# A nanobody against an Ig-like domain

A tyrosine in one of the target's loops lies at the heart of this site, enclosed by the nanobody's framework and all three of its complementarity-determining regions (CDRs). The target is an Ig-like domain-containing protein from Laurasiatheria. Binding was never measured, so every structure and outcome below is a computed prediction.

Target sequence: AGIRLTRPSLPALCLSRALHAQHGVLPRPSIWAEPGPVIPWGQPVNIVCQGPAESATFRLEKKGTSSYKDEENPGQETQARFTIAKVDEDTAGLYHCRYHTYASWSEPSEDLKLEVTGEDR

Starting nanobody: QVQLVESGGGLVQAGGSLTLSCVASGRTDDIYITGWFRQAPGKEREFVAAIRWSSGRTNYADSVKGRFTISRDDAKNTVYLQMNSLKPEETAVYYCAAIARSPSHPSGGEYDYWGQGTQVTVSS

Predicted starting complex, target first:
């Protein structure tokens, strides 16, 4: 969800987000699926985590599991793409992501619900 | 399994300069990020600067940008914090800390390794 600041300034939203991140309250990243959150069985999906350019690492977590995937940010990218080459029955579920600036981890994103359709084998 | 030792703290006049050193030993090939933090009496610890060992990329707290520089000497496993134009409010204990890679956290996890701290006192 976006933060609506009623008082705009040069680029008030971006500047305020960066300042809050460095003051120990890091804005939540965004998360989504490409091409979308409902994927036919056996097809690929990218889960995208979007956060600030100063992120060192993006982390994708699946709810109900203890496993996660990390993507190091090689430069000043604002997005990490986590590819699932062939979705299956274990792909469905709720996902969220976090980012680490060089100081701390962010709060998790909103949940992304992935659904898998079609053949179940 | 990573040990960190800070040095270089001391008394300096406002507007002066000081260089801190953080020497890493042990499993230094596992180090992902080394950072500097500081804690003034009665205040929470705050981030100052960090450097990623593989790339040399750096990040700075806004309060120190343009005045502090973090760097690393690969040959000595040492991270430096050059502090210029010091202000009295920067009086604090400065800590070196590291995030290390592991099989379960190949891109590192948390700042799990901390030095003992070195006192920096900036007089007015």

Residues are numbered sequentially along each chain, not by an antibody scheme. The central tyrosine is target Y102, against which nanobody I33, F47, A50, N59 and Y111 pack. Nearby, a target strand carries the acidic D70 and E72, and nanobody R101 forms a salt bridge with E72. Each variant is compared with its parent, the best design up to that point.

## CDR2 and the rim of the site

With R57→I, computed binding goes up. The arginine in CDR2 only grazes target G75, Q76 and Y102, and isoleucine is similarly peripheral, brushing P74, G75 and Y102. A compact nonpolar side chain may suit this uncharged rim, though such light contacts explain little. This variant becomes the parent.

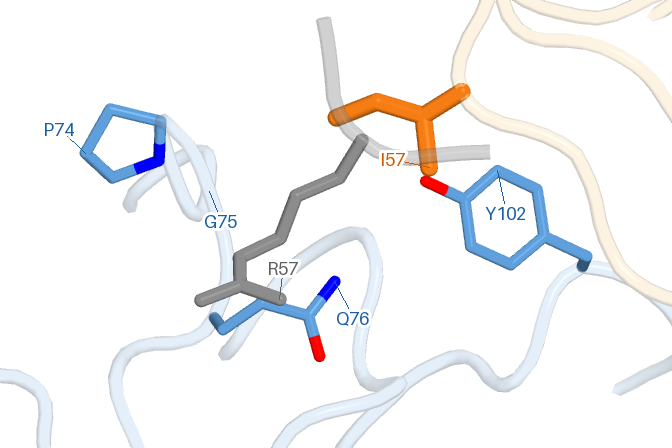
R57→I beside target P74, G75, Q76 and Y102, with the old side chain gray, the new one orange and target residues blue. In every panel, a dashed line is a polar contact in that particular model; the text follows the consensus of the predictions, so the two can differ.

R52→L leaves predicted affinity about the same. Arginine hydrogen-bonds to target Y102 and the backbone of A56 and N73, whereas leucine packs against P74 and Y102. The nanobody shifts, and its H105 loses contact with target Y68. New packing seems to offset the lost bonds, and the parent is retained.

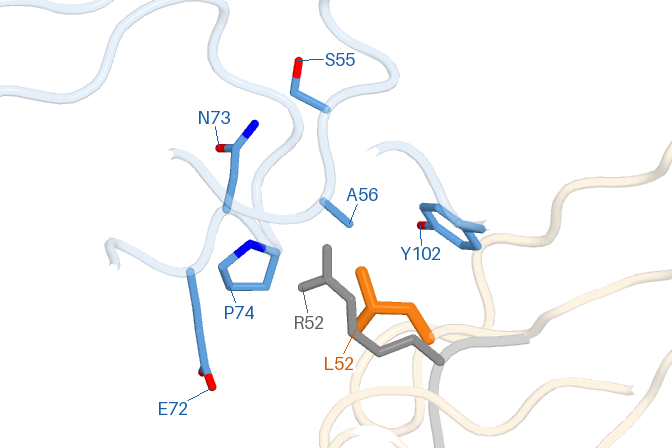
R52→L near target A56, N73, P74 and Y102.

## The acidic strand and its neighbors

I57→R/S107→R ranks far worse, and no reliable complex emerges. In the parent, S107 of CDR3 lies against target D70 and E72 and hydrogen-bonds to E72. Since R57 merely restores the starting residue, suspicion falls on R107, which may be too bulky despite its complementary charge.

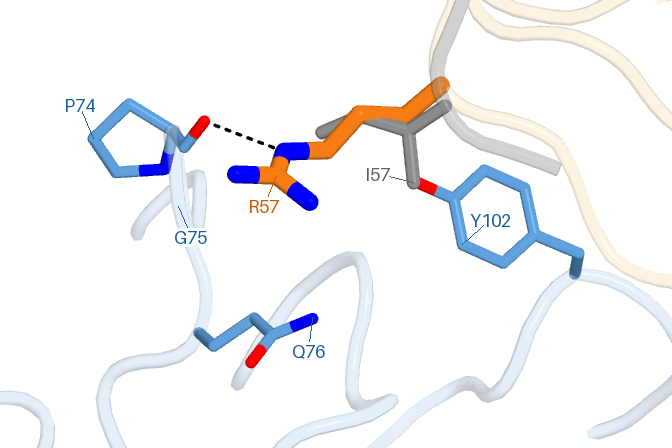
I57→R beside target P74, G75, Q76 and Y102.

Y32→N/R52→L/G108→E/G109→Y underperforms severely in silico, leaving the binding mode uncertain. Y32 in CDR1 normally hydrogen-bonds to target T57 and the backbone of A56 while packing on E72, a span asparagine may not cover. The CDR3 changes put an acid near target D70 and a large ring where G109 bonds to target W105. L52 was tolerated alone, but the other mutations cannot be separated.

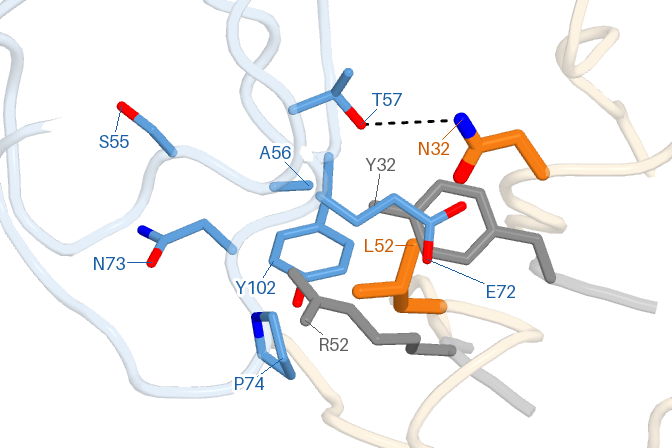
R52→L and Y32→N near target A56, T57, E72 and Y102.

For Y32→L alone, predicted affinity is lower. Leucine cannot make the tyrosine's hydrogen bonds and hardly reaches target E72. In the shifted pose, nanobody R52 gains a salt bridge to E72 but loses target N73, and nanobody H105 leaves target Y68. In this parent, leucine apparently finds too little packing to compensate.

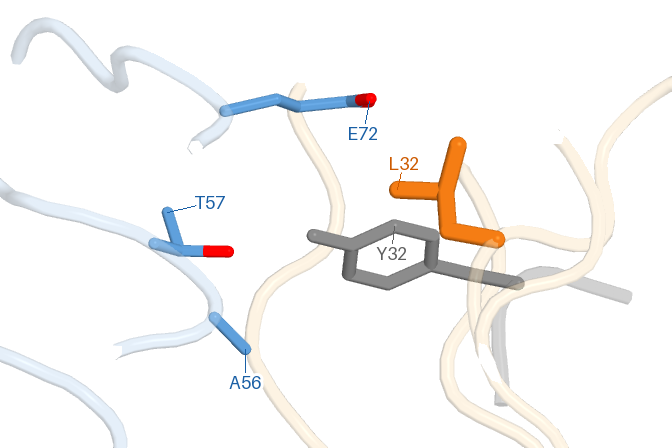
Y32→L beside target A56, T57 and E72.

I57→Q/S107→K is expected to reduce affinity sharply and yields no dependable pose. Glutamine alters a marginal contact, while lysine replaces the serine bonded to target E72. Neither is isolated, but the result echoes R107 and suggests there is little room here for a long cation.

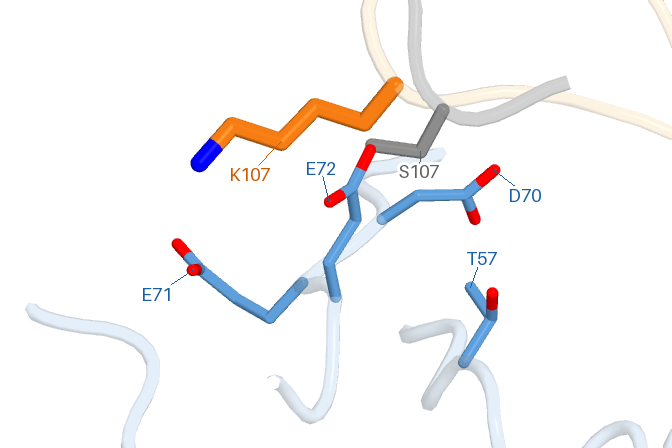
S107→K near target T57, D70 and E72.

## CDR3 along the target's tyrosine loop

Computed binding goes down steeply with G109→P, and the nanobody can no longer be placed with confidence. The glycine makes a backbone hydrogen bond to target W105. Proline restricts backbone geometry, perhaps in a way that this parent's CDR3 cannot accommodate.

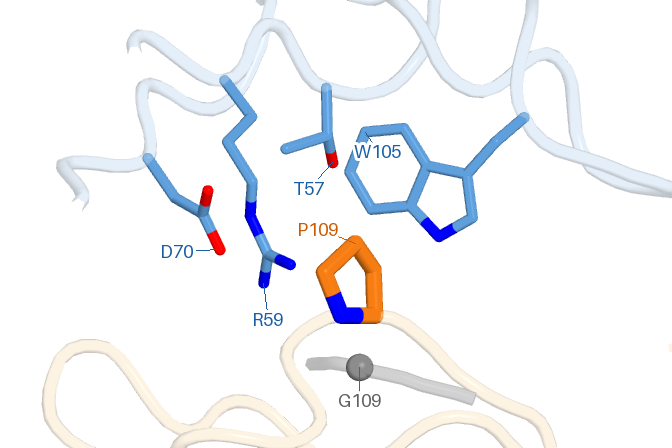
G109→P near target R59, D70 and W105.

Y32→R/I33→L/A50→Y/Y111→D ranks much worse, with no trustworthy structure. Nanobody positions 33, 50 and 111 all pack against target Y102. Tyrosine at 50 could crowd that ring, aspartate at 111 removes an aromatic neighbor, and arginine displaces the bonded Y32. Any of these might contribute.

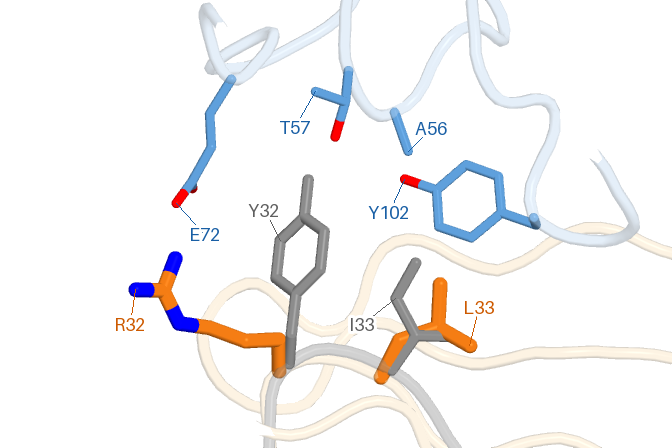
Y32→R and I33→L, superposed on the parent's pose, near target A56, T57, E72 and Y102.

Predicted affinity is also far lower for S107→L/G108→I/G109→R/Y111→F, whose pose is unresolved. Large side chains replace the small CDR3 residues facing target D70, E72 and W105. Phenylalanine also lacks the hydroxyl with which Y111 can bond to the backbone of target Y102. Crowding and lost bonds are both plausible causes.

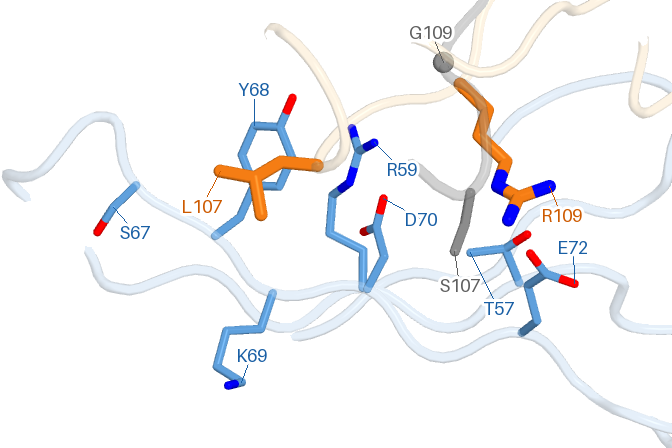
G109→R and S107→L, superposed on the parent's pose, near target R59, Y68, D70 and E72.

Y111→R by itself underperforms the parent by a wide margin in silico, without settling into a credible complex. The tyrosine packs against target Y102 and A103 as well as bonding to the Y102 backbone. Arginine can donate hydrogen bonds, but its flexible, charged side chain probably substitutes poorly for the ring.

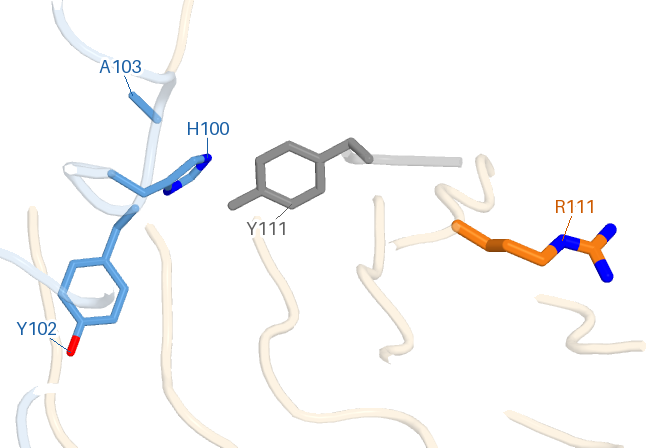
Y111→R, superposed on the parent's pose, beside target H100, Y102 and A103.

G108→H ranks worse. Glycine scarcely meets target R59 and D70, while histidine packs on D70 and makes a backbone hydrogen bond to R59. Further bonds form with target H100 and W105, but nanobody H105 loses its bond to target Y68 and S107 its packing on E72. A gain at the mutated residue can evidently be outweighed elsewhere.

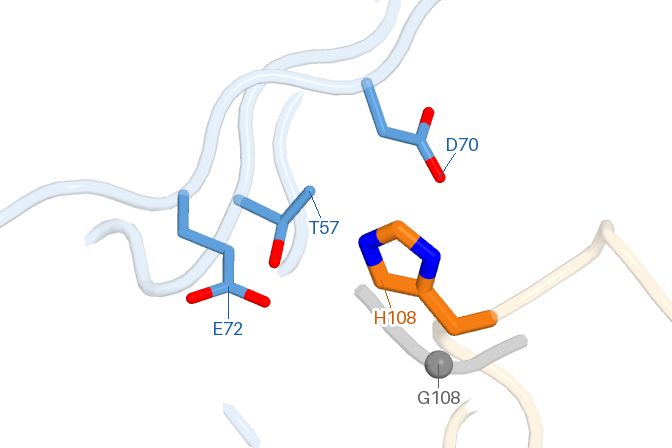
G108→H near target T57, D70 and E72.

## The surface between target E72 and Y102

Y32→L/I33→L/R52→L/P106→G outperforms the parent in silico and replaces it. The pose shifts, and the hydrogen bonds of Y32 and R52 give way to packing. L32 lies against target T57, D70 and E72, L52 against A56, E72 and Y102, and L33 keeps the contact with Y102. G106 has no lasting target contact, but may loosen CDR3.

Nanobody S54 now hydrogen-bonds to target E72, I57 packs on P74 and I99 on H100, while H105 releases target Y68. L32 alone was unfavorable and L52 alone neutral, so the gain may depend on the combination, and no single mutation can be credited.

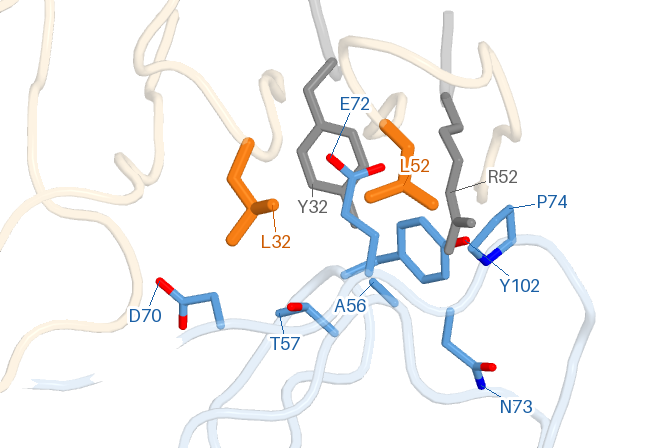
R52→L and Y32→L among target A56, T57, D70, E72 and Y102.

With L32→A/L33→V/I99→R/P103→D, computed binding goes down drastically and the pose becomes unreliable. The smaller side chains at 32 and 33 probably weaken the packing just described. The other mutations add charge where I99 meets target H100 and W105 and where P103 meets target Y68. Their separate effects are unknown.

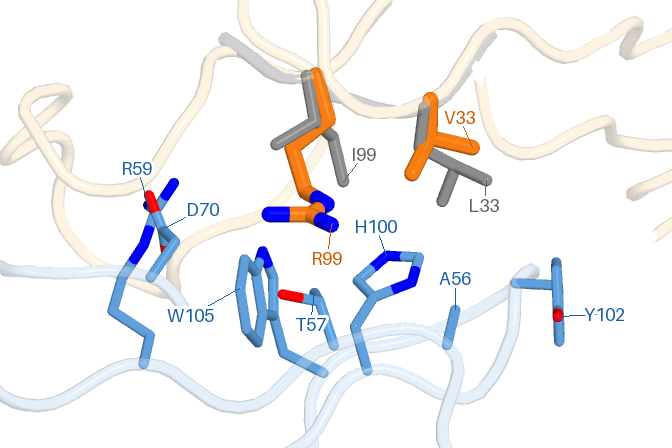
I99→R and L33→V, superposed on the parent's pose, near target R59, H100, Y102 and W105.

## The aromatic face at target H100, Y102 and W105

I99→M is expected to reduce affinity greatly. Like isoleucine, methionine at this CDR3 position packs on target H100 and W105, and the only evident loss is between nanobody L32 and target D70. The contacts do not account for so large a drop, although a branched side chain may fit more firmly.

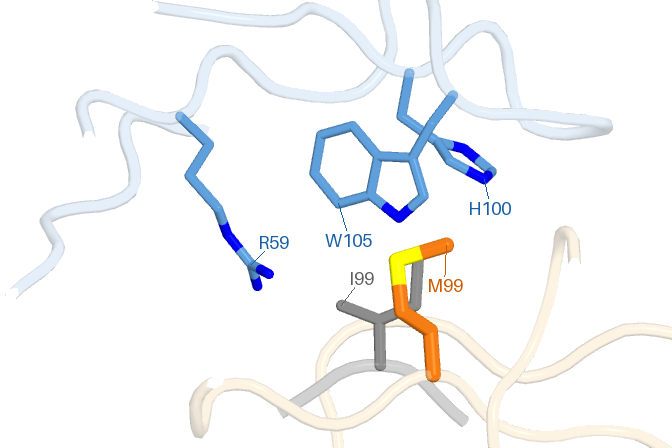
I99→M beside target R59, H100 and W105.

L33→R/L52→I ranks far worse, giving no convincing complex. Both leucines pack against target Y102. Arginine brings charge into this cluster, and isoleucine moves the branch point toward the backbone, so either could disturb the fit.

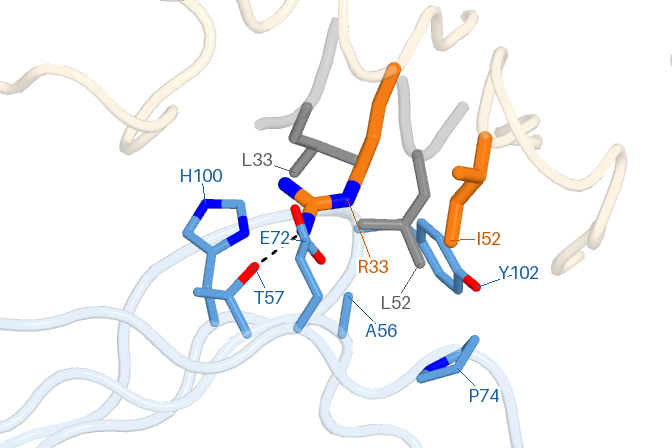
L33→R and L52→I near target A56, E72, H100 and Y102.

For I99→L/G109→P, predicted affinity is higher, and both mutations are carried forward. Leucine preserves the packing on target H100 and W105. G109 has only a faint contact with W105 in this parent, whereas proline makes a backbone-to-backbone hydrogen bond with it. Nanobody F37 and Y111 gain packing on target A103, while E110 loses its contacts with target S104 and W105.

The same proline was strongly disfavored earlier. The intervening mutations, or L99 itself, may let CDR3 take a shape that suits it.

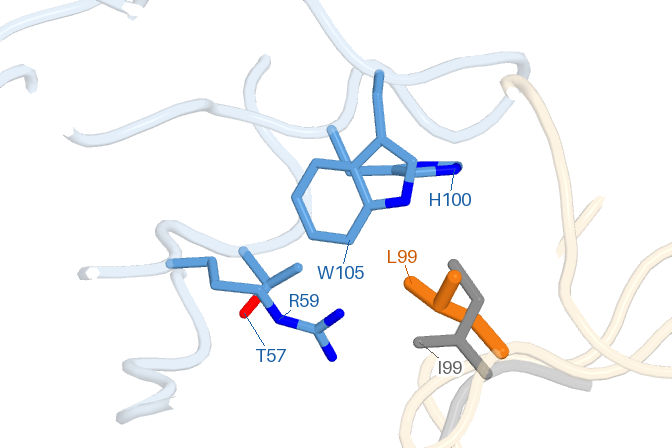
I99→L beside target R59, H100 and W105.

L32→T/L33→Y/N59→T/Y111→F underperforms heavily in silico, and its pose is undetermined. Threonine shortens the side chains resting on target D70 and E72 (position 32) and Y102 (position 59). Tyrosine may overfill the space L33 occupies among target A56, H100 and Y102, and F111 lacks the bonding hydroxyl. The loss cannot be assigned to any one change.

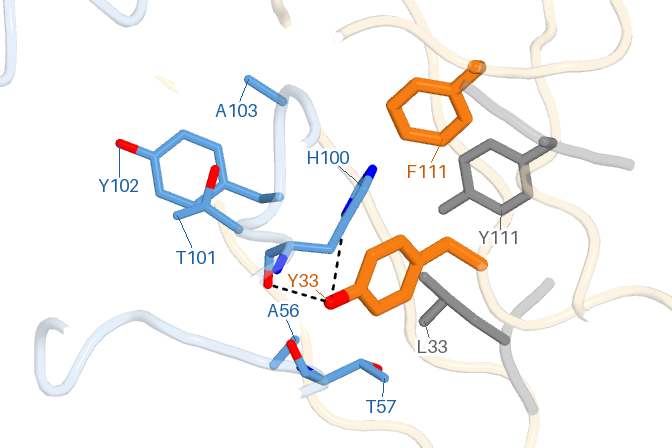
L33→Y and Y111→F near target A56, H100, Y102 and A103.

## The interface as a whole

The best design carries Y32→L/I33→L/R52→L/R57→I/I99→L/P106→G/G109→P. It ranks far better than the starting nanobody, and its interface is predicted with confidence.

Final nanobody: QVQLVESGGGLVQAGGSLTLSCVASGRTDDILLTGWFRQAPGKEREFVAAILWSSGITNYADSVKGRFTISRDDAKNTVYLQMNSLKPEETAVYYCAALARSPSHGSGPEYDYWGQGTQVTVSS

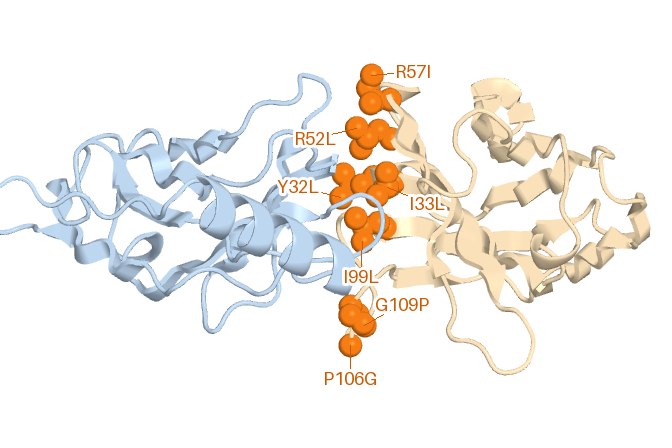
The final complex, with the target pale blue, the nanobody pale orange and side chains that differ from the start as orange spheres.

The predictions favor a largely nonpolar enclosure for target Y102, formed by nanobody L33, F47, A50, L52, N59 and Y111. Tyrosine suits position 111, where it supplies both a ring and a hydrogen bond. Branched aliphatic residues are favored at 99, against target H100 and W105, and at 57, against target P74. In the best design, the acidic strand receives packing from nanobody L32, a hydrogen bond from S54 and a salt bridge from R101. CDR3 adds backbone bonds from A100, P109 and E110 to target R59, W105 and H100, respectively.

The predictions disfavor arginine at nanobody position 111, methionine at 99 and histidine at 108. Combined mutations also argue, less directly, against long side chains at 107 and added charge or bulk around target Y102. Leucine at 32 and proline at 109 are favored only in the company of other mutations, so each should be judged together with the loops around it.